The target is an AsmA-like C-terminal domain-containing protein from Bacteroidota.

Target sequence: MSNQFQDLLNALIKAKLPDINTAVPLAIRNRGLDPMINVTSGSQTIGSINLGICTADATASYVLQNLNGLSTLRINSLAITSIVAPKDGLSLHGTVQLNATVTSNLGIHLGGSFRAGCGFLKPSVGLGGNVTISSVSINATGDFDATIGNQICLTHIEISHPGLNYGGVNVNIDGLGIFNSLLHPLEGFILGLVKGPIISLIEGAVTPAINNALNGIFPQCTSLA

Starting minibinder: MSEEEKKEKLKKLFPFFTAIAKGILEEMKEEIKEGNISEEQAIKYLKSMFKSFLKEVEKILNE

The predicted pose of the binder on its target:
Amino acid sequence: MSNQFQDLLNALIKAKLPDINTAVPLAIRNRGLDPMINVTSGSQTIGSINLGICTADATASYVLQNLNGLSTLRINSLAITSIVAPKDGLSLHGTVQLNATVTSNLGIHLGGSFRAGCGFLKPSVGLGGNVTISSVSINATGDFDATIGNQICLTHIEISHPGLNYGGVNVNIDGLGIFNSLLHPLEGFILGLVKGPIISLIEGAVTPAINNALNGIFPQCTSLA
Amino acid sequence: MSEEEKKEKLKKLFPFFTAIAKGILEEMKEEIKEGNISEEQAIKYLKSMFKSFLKEVEKILNE
Repeated sequence: MSNQFQDLLNALIKAKLPDINTAVPLAIRNRGLDPMINVTSGSQTIGSINLGICTADATASYVLQNLNGLSTLRINSLAITSIVAPKDGLSLHGTVQLNATVTSNLGIHLGGSFRAGCGFLKPSVGLGGNVTISSVSINATGDFDATIGNQICLTHIEISHPGLNYGGVNVNIDGLGIFNSLLHPLEGFILGLVKGPIISLIEGAVTPAINNALNGIFPQCTSLA
Repeated sequence: MSEEEKKEKLKKLFPFFTAIAKGILEEMKEEIKEGNISEEQAIKYLKSMFKSFLKEVEKILNE
């Protein structure tokens, strides 16, 4: 006989998945994650050269803001993957696995300024554009707690080990005017920010939103057979 | 330094210097128009800038 408790608890989770998928987008919006107004900003020197009379450089002052699309996240599956032996025979705990997709592209607005030159001969142009992150999915693990009595009750689920994957990243810069020869290096820098720290920021922001939604759904109980 | 490494350095240097030169030239036009520098002074500055750029190219080719 397969583990009857695991089967019952997984059936209970599956029955609540529609409610979870209503609650998660709300939690994301309520936490200010769609849109996330402030993503990151900073300054990056693309290069420098000593011209003798001065040191010339090309520097971007960038702002990445208005991350949108995270509230289209949908949990495809949430399932118990193991049960750990109960301490007292009246409780259960173990592990869960979550798979989710963000069903729209993620979008981020790029703003700021770009300057290149030397000393007082260093004009600036506006920096603008957008970033698109496509085919975003999340695979995560976590833990559950349950009780056994007249009913079996799933009392708590917590996700704690997120992994965000994506199909592609597109960086579109509106142009740098007289500085267009540096467009590709700047695109490369922005791409690196997205693939590294911005992906990490999204992972860290989304996990509490999912857990907040789960805390609003559970506990839930079902009858023992 | 390998010939491939020299090519890669030059591929980065030329777009960078192009942007610097365009920025400097654009601002010089405004400074001349405002009377803050003369055309003669601007030419001297440009000659010095291109001389320095050529020295950087020479360093890469001779490494």

Read every structure here as a computed model and every effect on binding as a prediction, not a measurement.

The first candidate changes A to L at position 19, in the binder's first helix. Its predicted interface is far worse than that of the starting design, which remains the incumbent. A19 sits against target loop residues F179 and L182, whereas the leucine variant has no reliable placement. Leucine suits such hydrophobic neighbors chemically, so the likely problem is room.

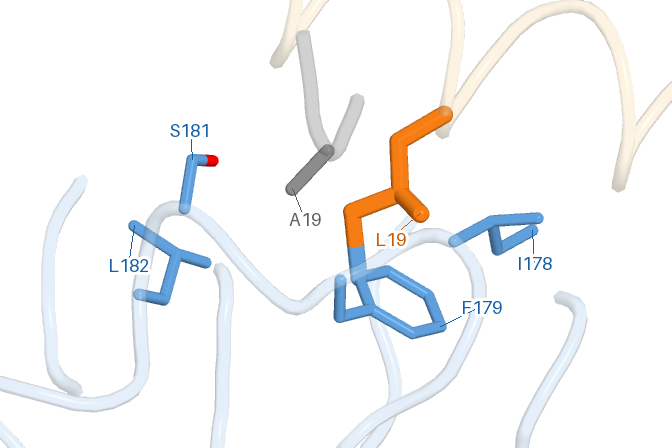
A to L at position 19 near target I178, F179, S181 and L182, with the old side chain gray, the new one orange and target residues blue. Here and below, any dashes link polar atoms that lie close in one sampled model; the discussion ignores those that don't recur across predictions.

Binding is next assessed for P to Y at position 15; this candidate is predicted to bind far less strongly than the incumbent. P15 touches target S181 and hydrogen-bonds to it through the binder backbone. With tyrosine, no dependable complex emerges, perhaps because the large ring crowds that loop.

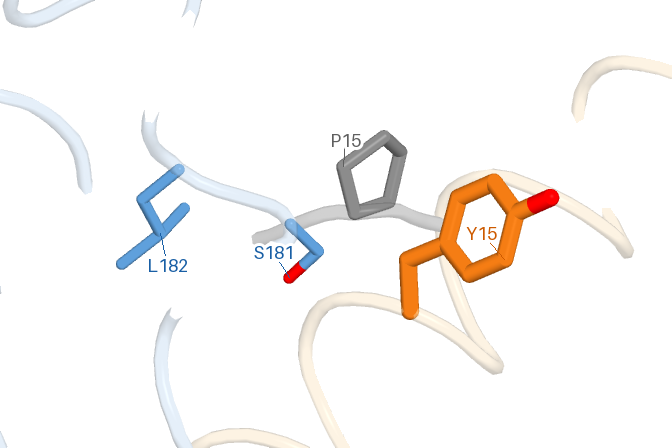
P to Y at position 15, beside target S181 and L182.

Upon mutation of E to R at position 31, the complex is predicted to form about as readily. Arginine keeps glutamate's contact with target F120 and adds a hydrogen bond to its backbone. Competition from water may cancel that bond's value, and the incumbent stays.

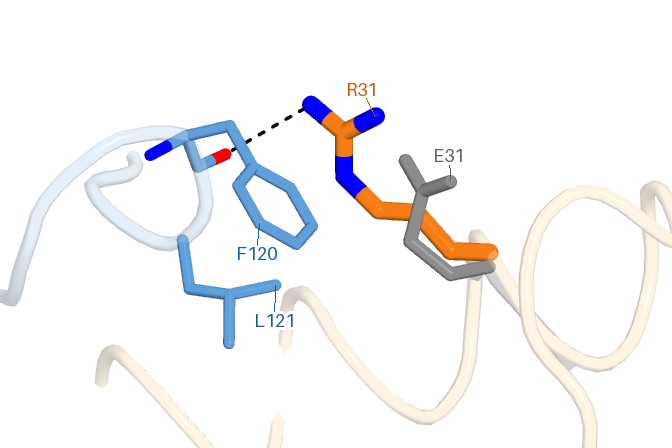
E to R at position 31, beside target F120 and L121.

With F to L at position 16 and E to V at position 56, the modeled binder appears to bind far less tightly. F16 lies across target strand residues G47, S48, I49, D57 and A58 and reaches L182, while E56, in the binder's second helix, meets target I49. The candidate's position is uncertain, and neither mutation can be blamed alone.

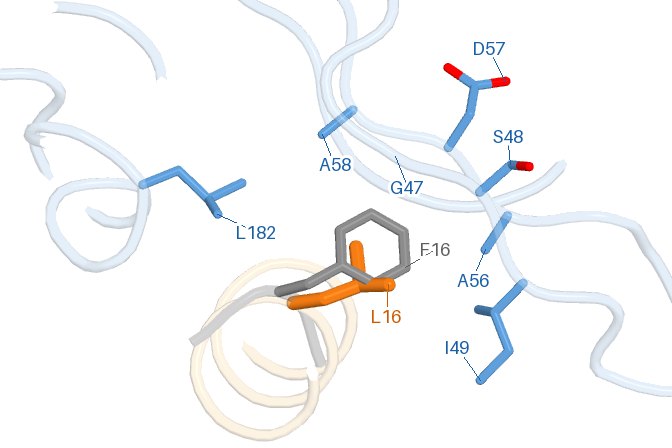
F to L at position 16, overlaid on the earlier pose, with target G47, S48, I49 and L182.

For F to V at position 16 with A to N at position 19, the predicted interface is far worse than the incumbent's, with no convincing bound arrangement. Valine may fall short of the target strands that F16 covers, or polar asparagine may sit poorly against target F179 and L182.

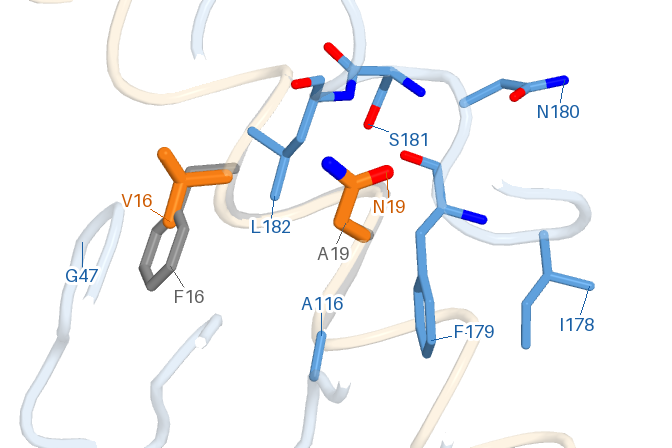
F to V at position 16 and A to N at position 19, overlaid on the earlier pose, with target G47, F179 and L182.

Assessed alone, F to Y at position 16 is predicted to bind far less strongly than the incumbent. Tyrosine adds only a hydroxyl, yet the binder no longer settles reliably. The space between the target strands and L182 may not accept a longer, polar-tipped ring.

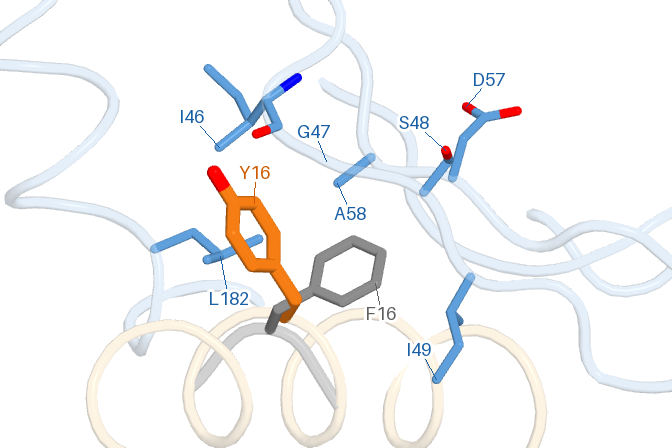
F to Y at position 16, overlaid on the earlier pose, with target G47, I49, D57 and A58.

Upon mutation of S to G at position 52, the complex is predicted to form more readily. Serine rests against target L51, which glycine only grazes, but binder F17 now meets L51 and binder S48 meets target I53. Removing the side chain plausibly lets the helices nestle closer to this hydrophobic loop. This candidate becomes the incumbent.

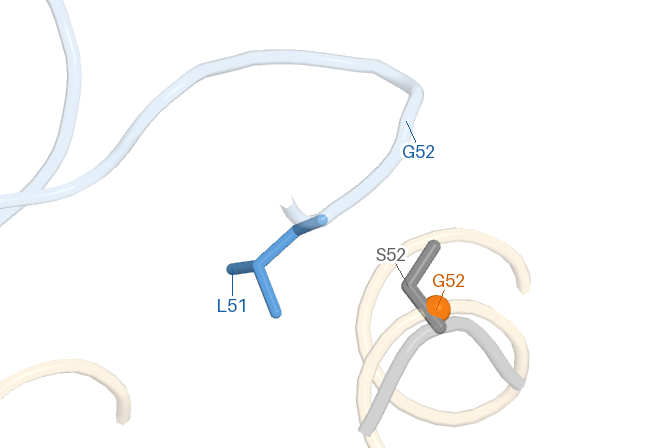
S to G at position 52, beside target L51 and G52.

With F to W at position 16, the binder is expected to bind far less tightly. No trustworthy arrangement replaces phenylalanine's fit against the target strands. As with tyrosine, the result suggests a size limit.

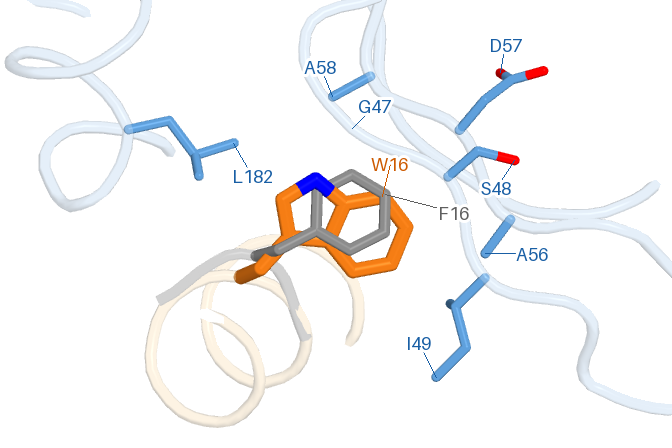
F to W at position 16, among target G47, I49, D57 and L182.

The predicted interface for L to A at position 13 is worse than the incumbent's. Either residue only brushes target I49, but contacts shift elsewhere. Binder F16 gains target A56 and binder F53 gains target I49, while P15 loses its packing and hydrogen bond with target S181, and A19 loses target F179. Leucine may therefore help position the first helix.

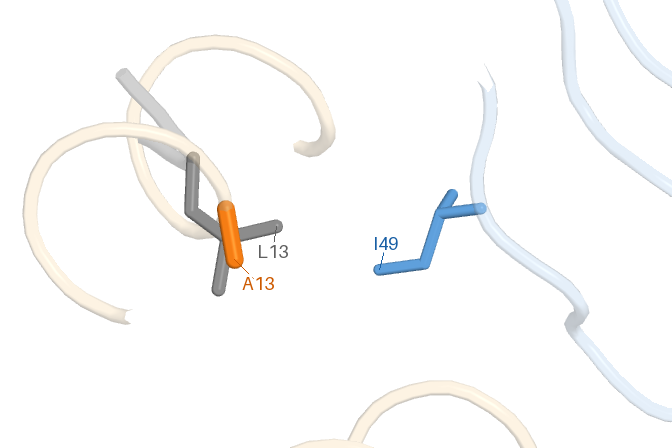
L to A at position 13, beside target I49.

When Y to F at position 45 and M to H at position 49 are assessed together, predicted binding is far weaker, and the binder's placement is unclear. In the starting design, Y45 touches target I53 and L121, and M49 touches target L51. Either losing the hydroxyl or bringing polar histidine to this greasy patch could be responsible.

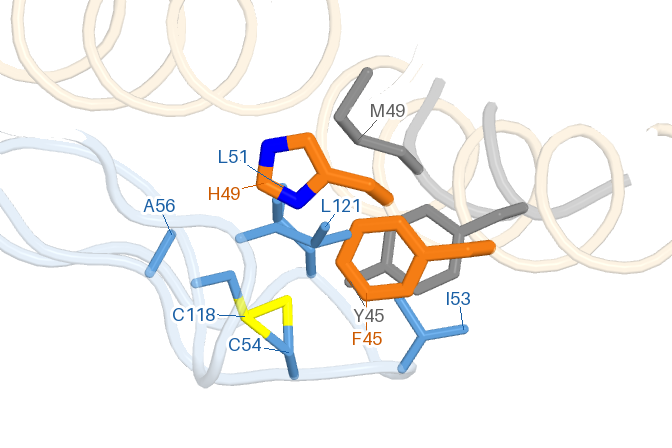
Y to F at position 45 and M to H at position 49, overlaid on the earlier pose, with target L51, I53 and L121.

Upon mutation of E to Y at position 26, the modeled complex forms about as readily. Tyrosine keeps the contact with target I178 and reaches target P123, and binder I24 picks up target C118. This extra packing may be too peripheral to matter, and the mutation is not kept.

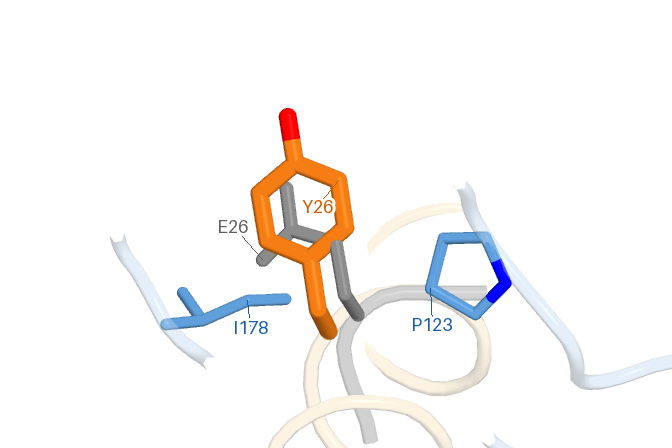
E to Y at position 26, beside target P123 and I178.

With F to L at position 16 alone, the modeled binder appears to bind far more tightly, and it becomes the incumbent. Leucine retains target G47, S48, I49 and L182 while giving up D57 and A58. Binder L13 now engages target I49, I24 gains target G117, and I20 leaves target A116. A smaller hydrophobic side chain seems to seat the helix better. Its earlier failure may reflect the accompanying valine at position 56, or the serine then at position 52.

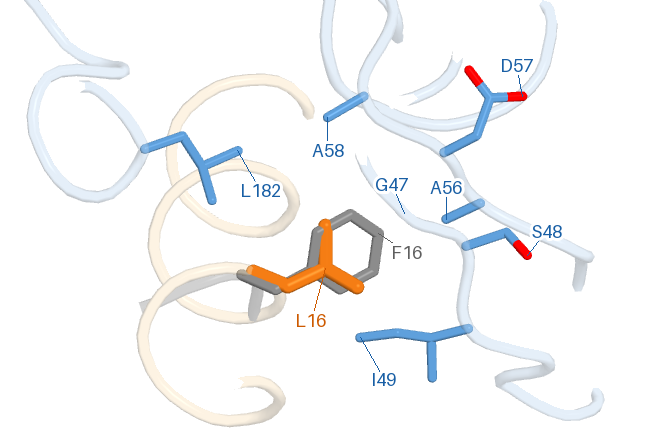
F to L at position 16, among target G47, S48, I49 and L182.

For L to F at position 16 with E to Q at position 27, the predicted interface is worse than the incumbent's. Phenylalanine regains target D57 and A58, I20 regains target A116, and I37 meets target F120, but I24 loses target G117. Glutamine keeps glutamate's contacts with target L121 and P123, so the returning ring is the likelier cause, consistent with the previous candidate.

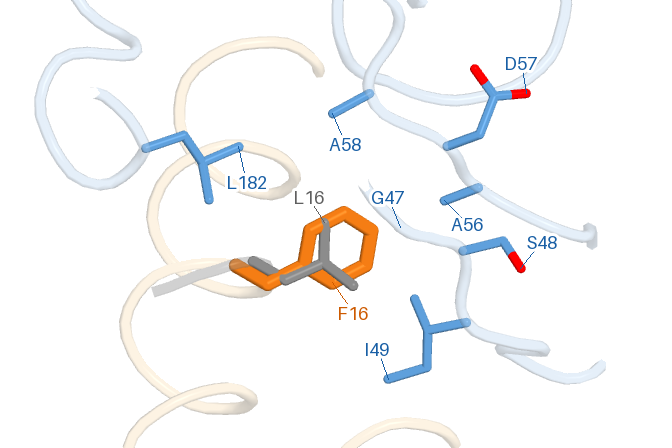
L to F at position 16, among target I49, D57, A58 and L182.

Binding is assessed for K to P at position 22 with I to L at position 24; the candidate is predicted to bind far less strongly, without a dependable placement. In the incumbent, K22 lies against target I178, and I24 against target G117 and L121. Proline can disrupt a helix and leucine changes the packing shape, so either could contribute.

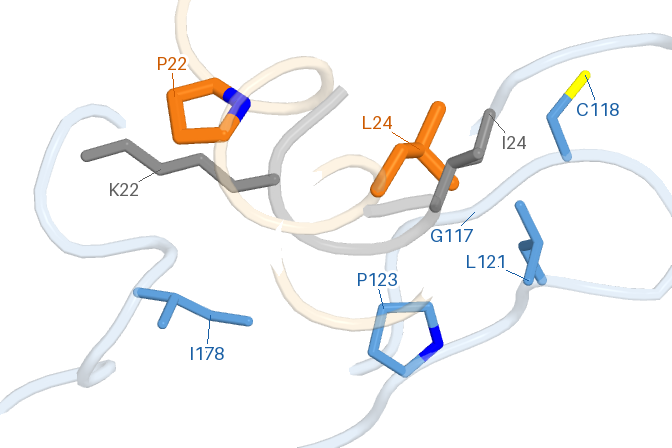
K to P at position 22 and I to L at position 24, with target G117, L121 and I178.

Upon mutation of P to D at position 15 and E to K at position 27, the complex is predicted to form more readily, and both are carried forward. Aspartate preserves the packing and backbone hydrogen bond with target S181, while lysine keeps target L121 but drops P123. These contacts do not explain the gain, and neither mutation can take sole credit.

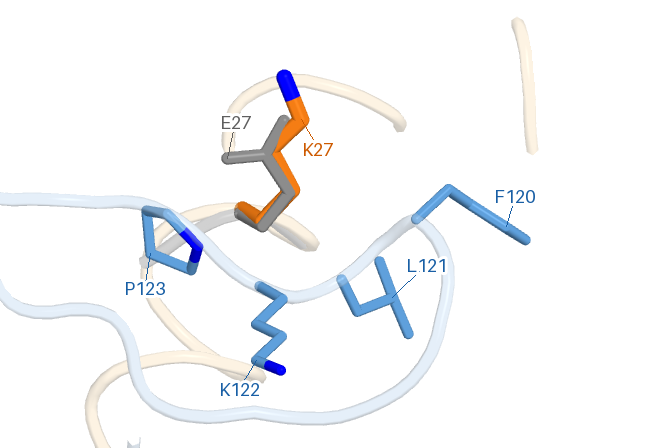
E to K at position 27, beside target F120, L121, K122 and P123.

With K to I at position 22 and I to L at position 24, the binder is expected to bind far less tightly. Position 22 still touches target I178, but L24 keeps only target L121, losing G117, and binder I20 loses target I49 and D57. Both candidates carrying L24 fare badly, which casts suspicion on it, although both also replace K22.

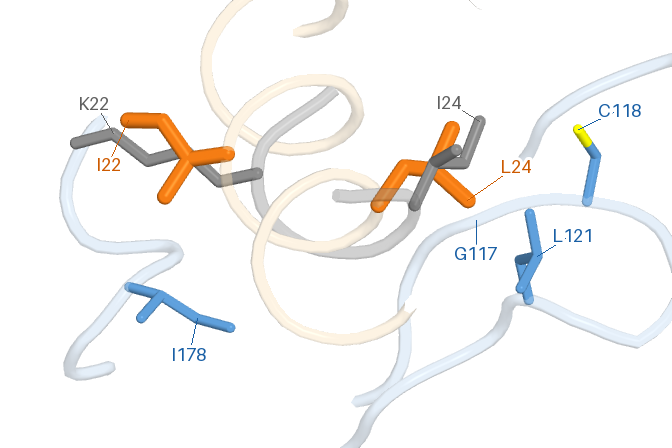
K to I at position 22 and I to L at position 24, with target G117, C118, L121 and I178.

The predicted interface for A to Y at position 19 is far worse than the incumbent's. Alanine tucks against target F179 and L182, whereas tyrosine yields no credible complex. As with leucine here, crowding is the likely reason.

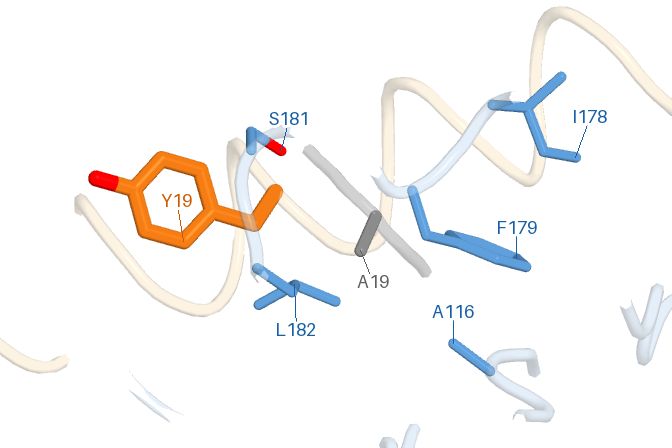
A to Y at position 19, near target I178, F179 and L182.

Assessed together, I to V at position 20 and E to Y at position 26 give predicted binding about as strong as the incumbent's, so neither is kept. Valine holds target A56 but loses I49 and D57, while tyrosine adds target P123 to I178. Binder K27 also gains target P123, L16 loses target L182, and F17 loses target I49. The gains and losses may cancel.

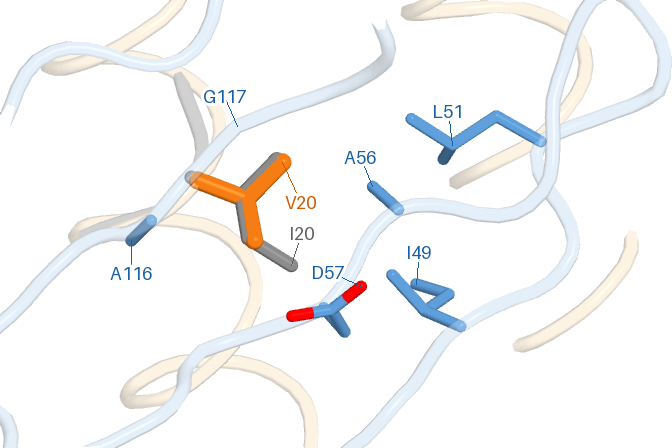
I to V at position 20, near target I49, A56 and D57.

The best design overall carries D15, L16, K27 and G52, and is predicted to bind far better than the start, with a confidently modeled interface.

Final sequence: MSEEEKKEKLKKLFDLFTAIAKGILEKMKEEIKEGNISEEQAIKYLKSMFKGFLKEVEKILNE

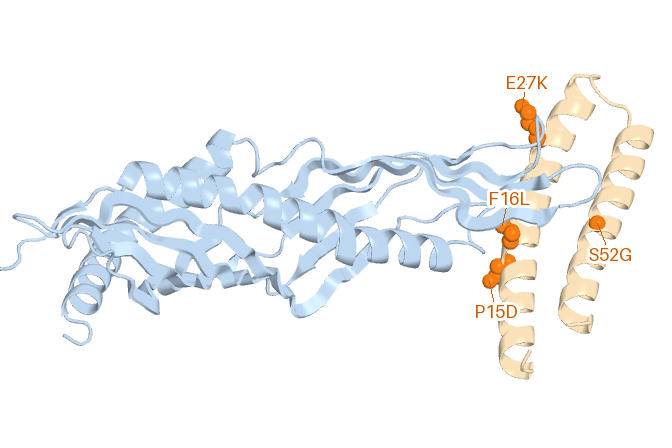
The final complex, with the target pale blue, the binder pale orange and side chains that differ from the start as orange spheres.

The predictions favor a closely fitted, mostly hydrophobic face on the binder's first helix. L13, L16, F17 and I20 gather around target I49, with leucine preferred to phenylalanine at position 16. Small A19 fits against target F179 and L182, and branched I24 against target G117 and L121. On the second helix, Y45 spans target I53 and L121, and glycine at position 52 appears to leave room for target L51. Polar residues suit the edges, where D15 and K27 are favored as a pair and the backbone at position 15 bonds to target S181.

The predictions argue against bulk at position 19, tyrosine at 15, tyrosine or tryptophan at 16, and trimming L13 to alanine. They also disfavor the paired mutations tried at 22 and 24 and at 45 and 49, while extra contacts from positions 26 and 31 bring no clear benefit.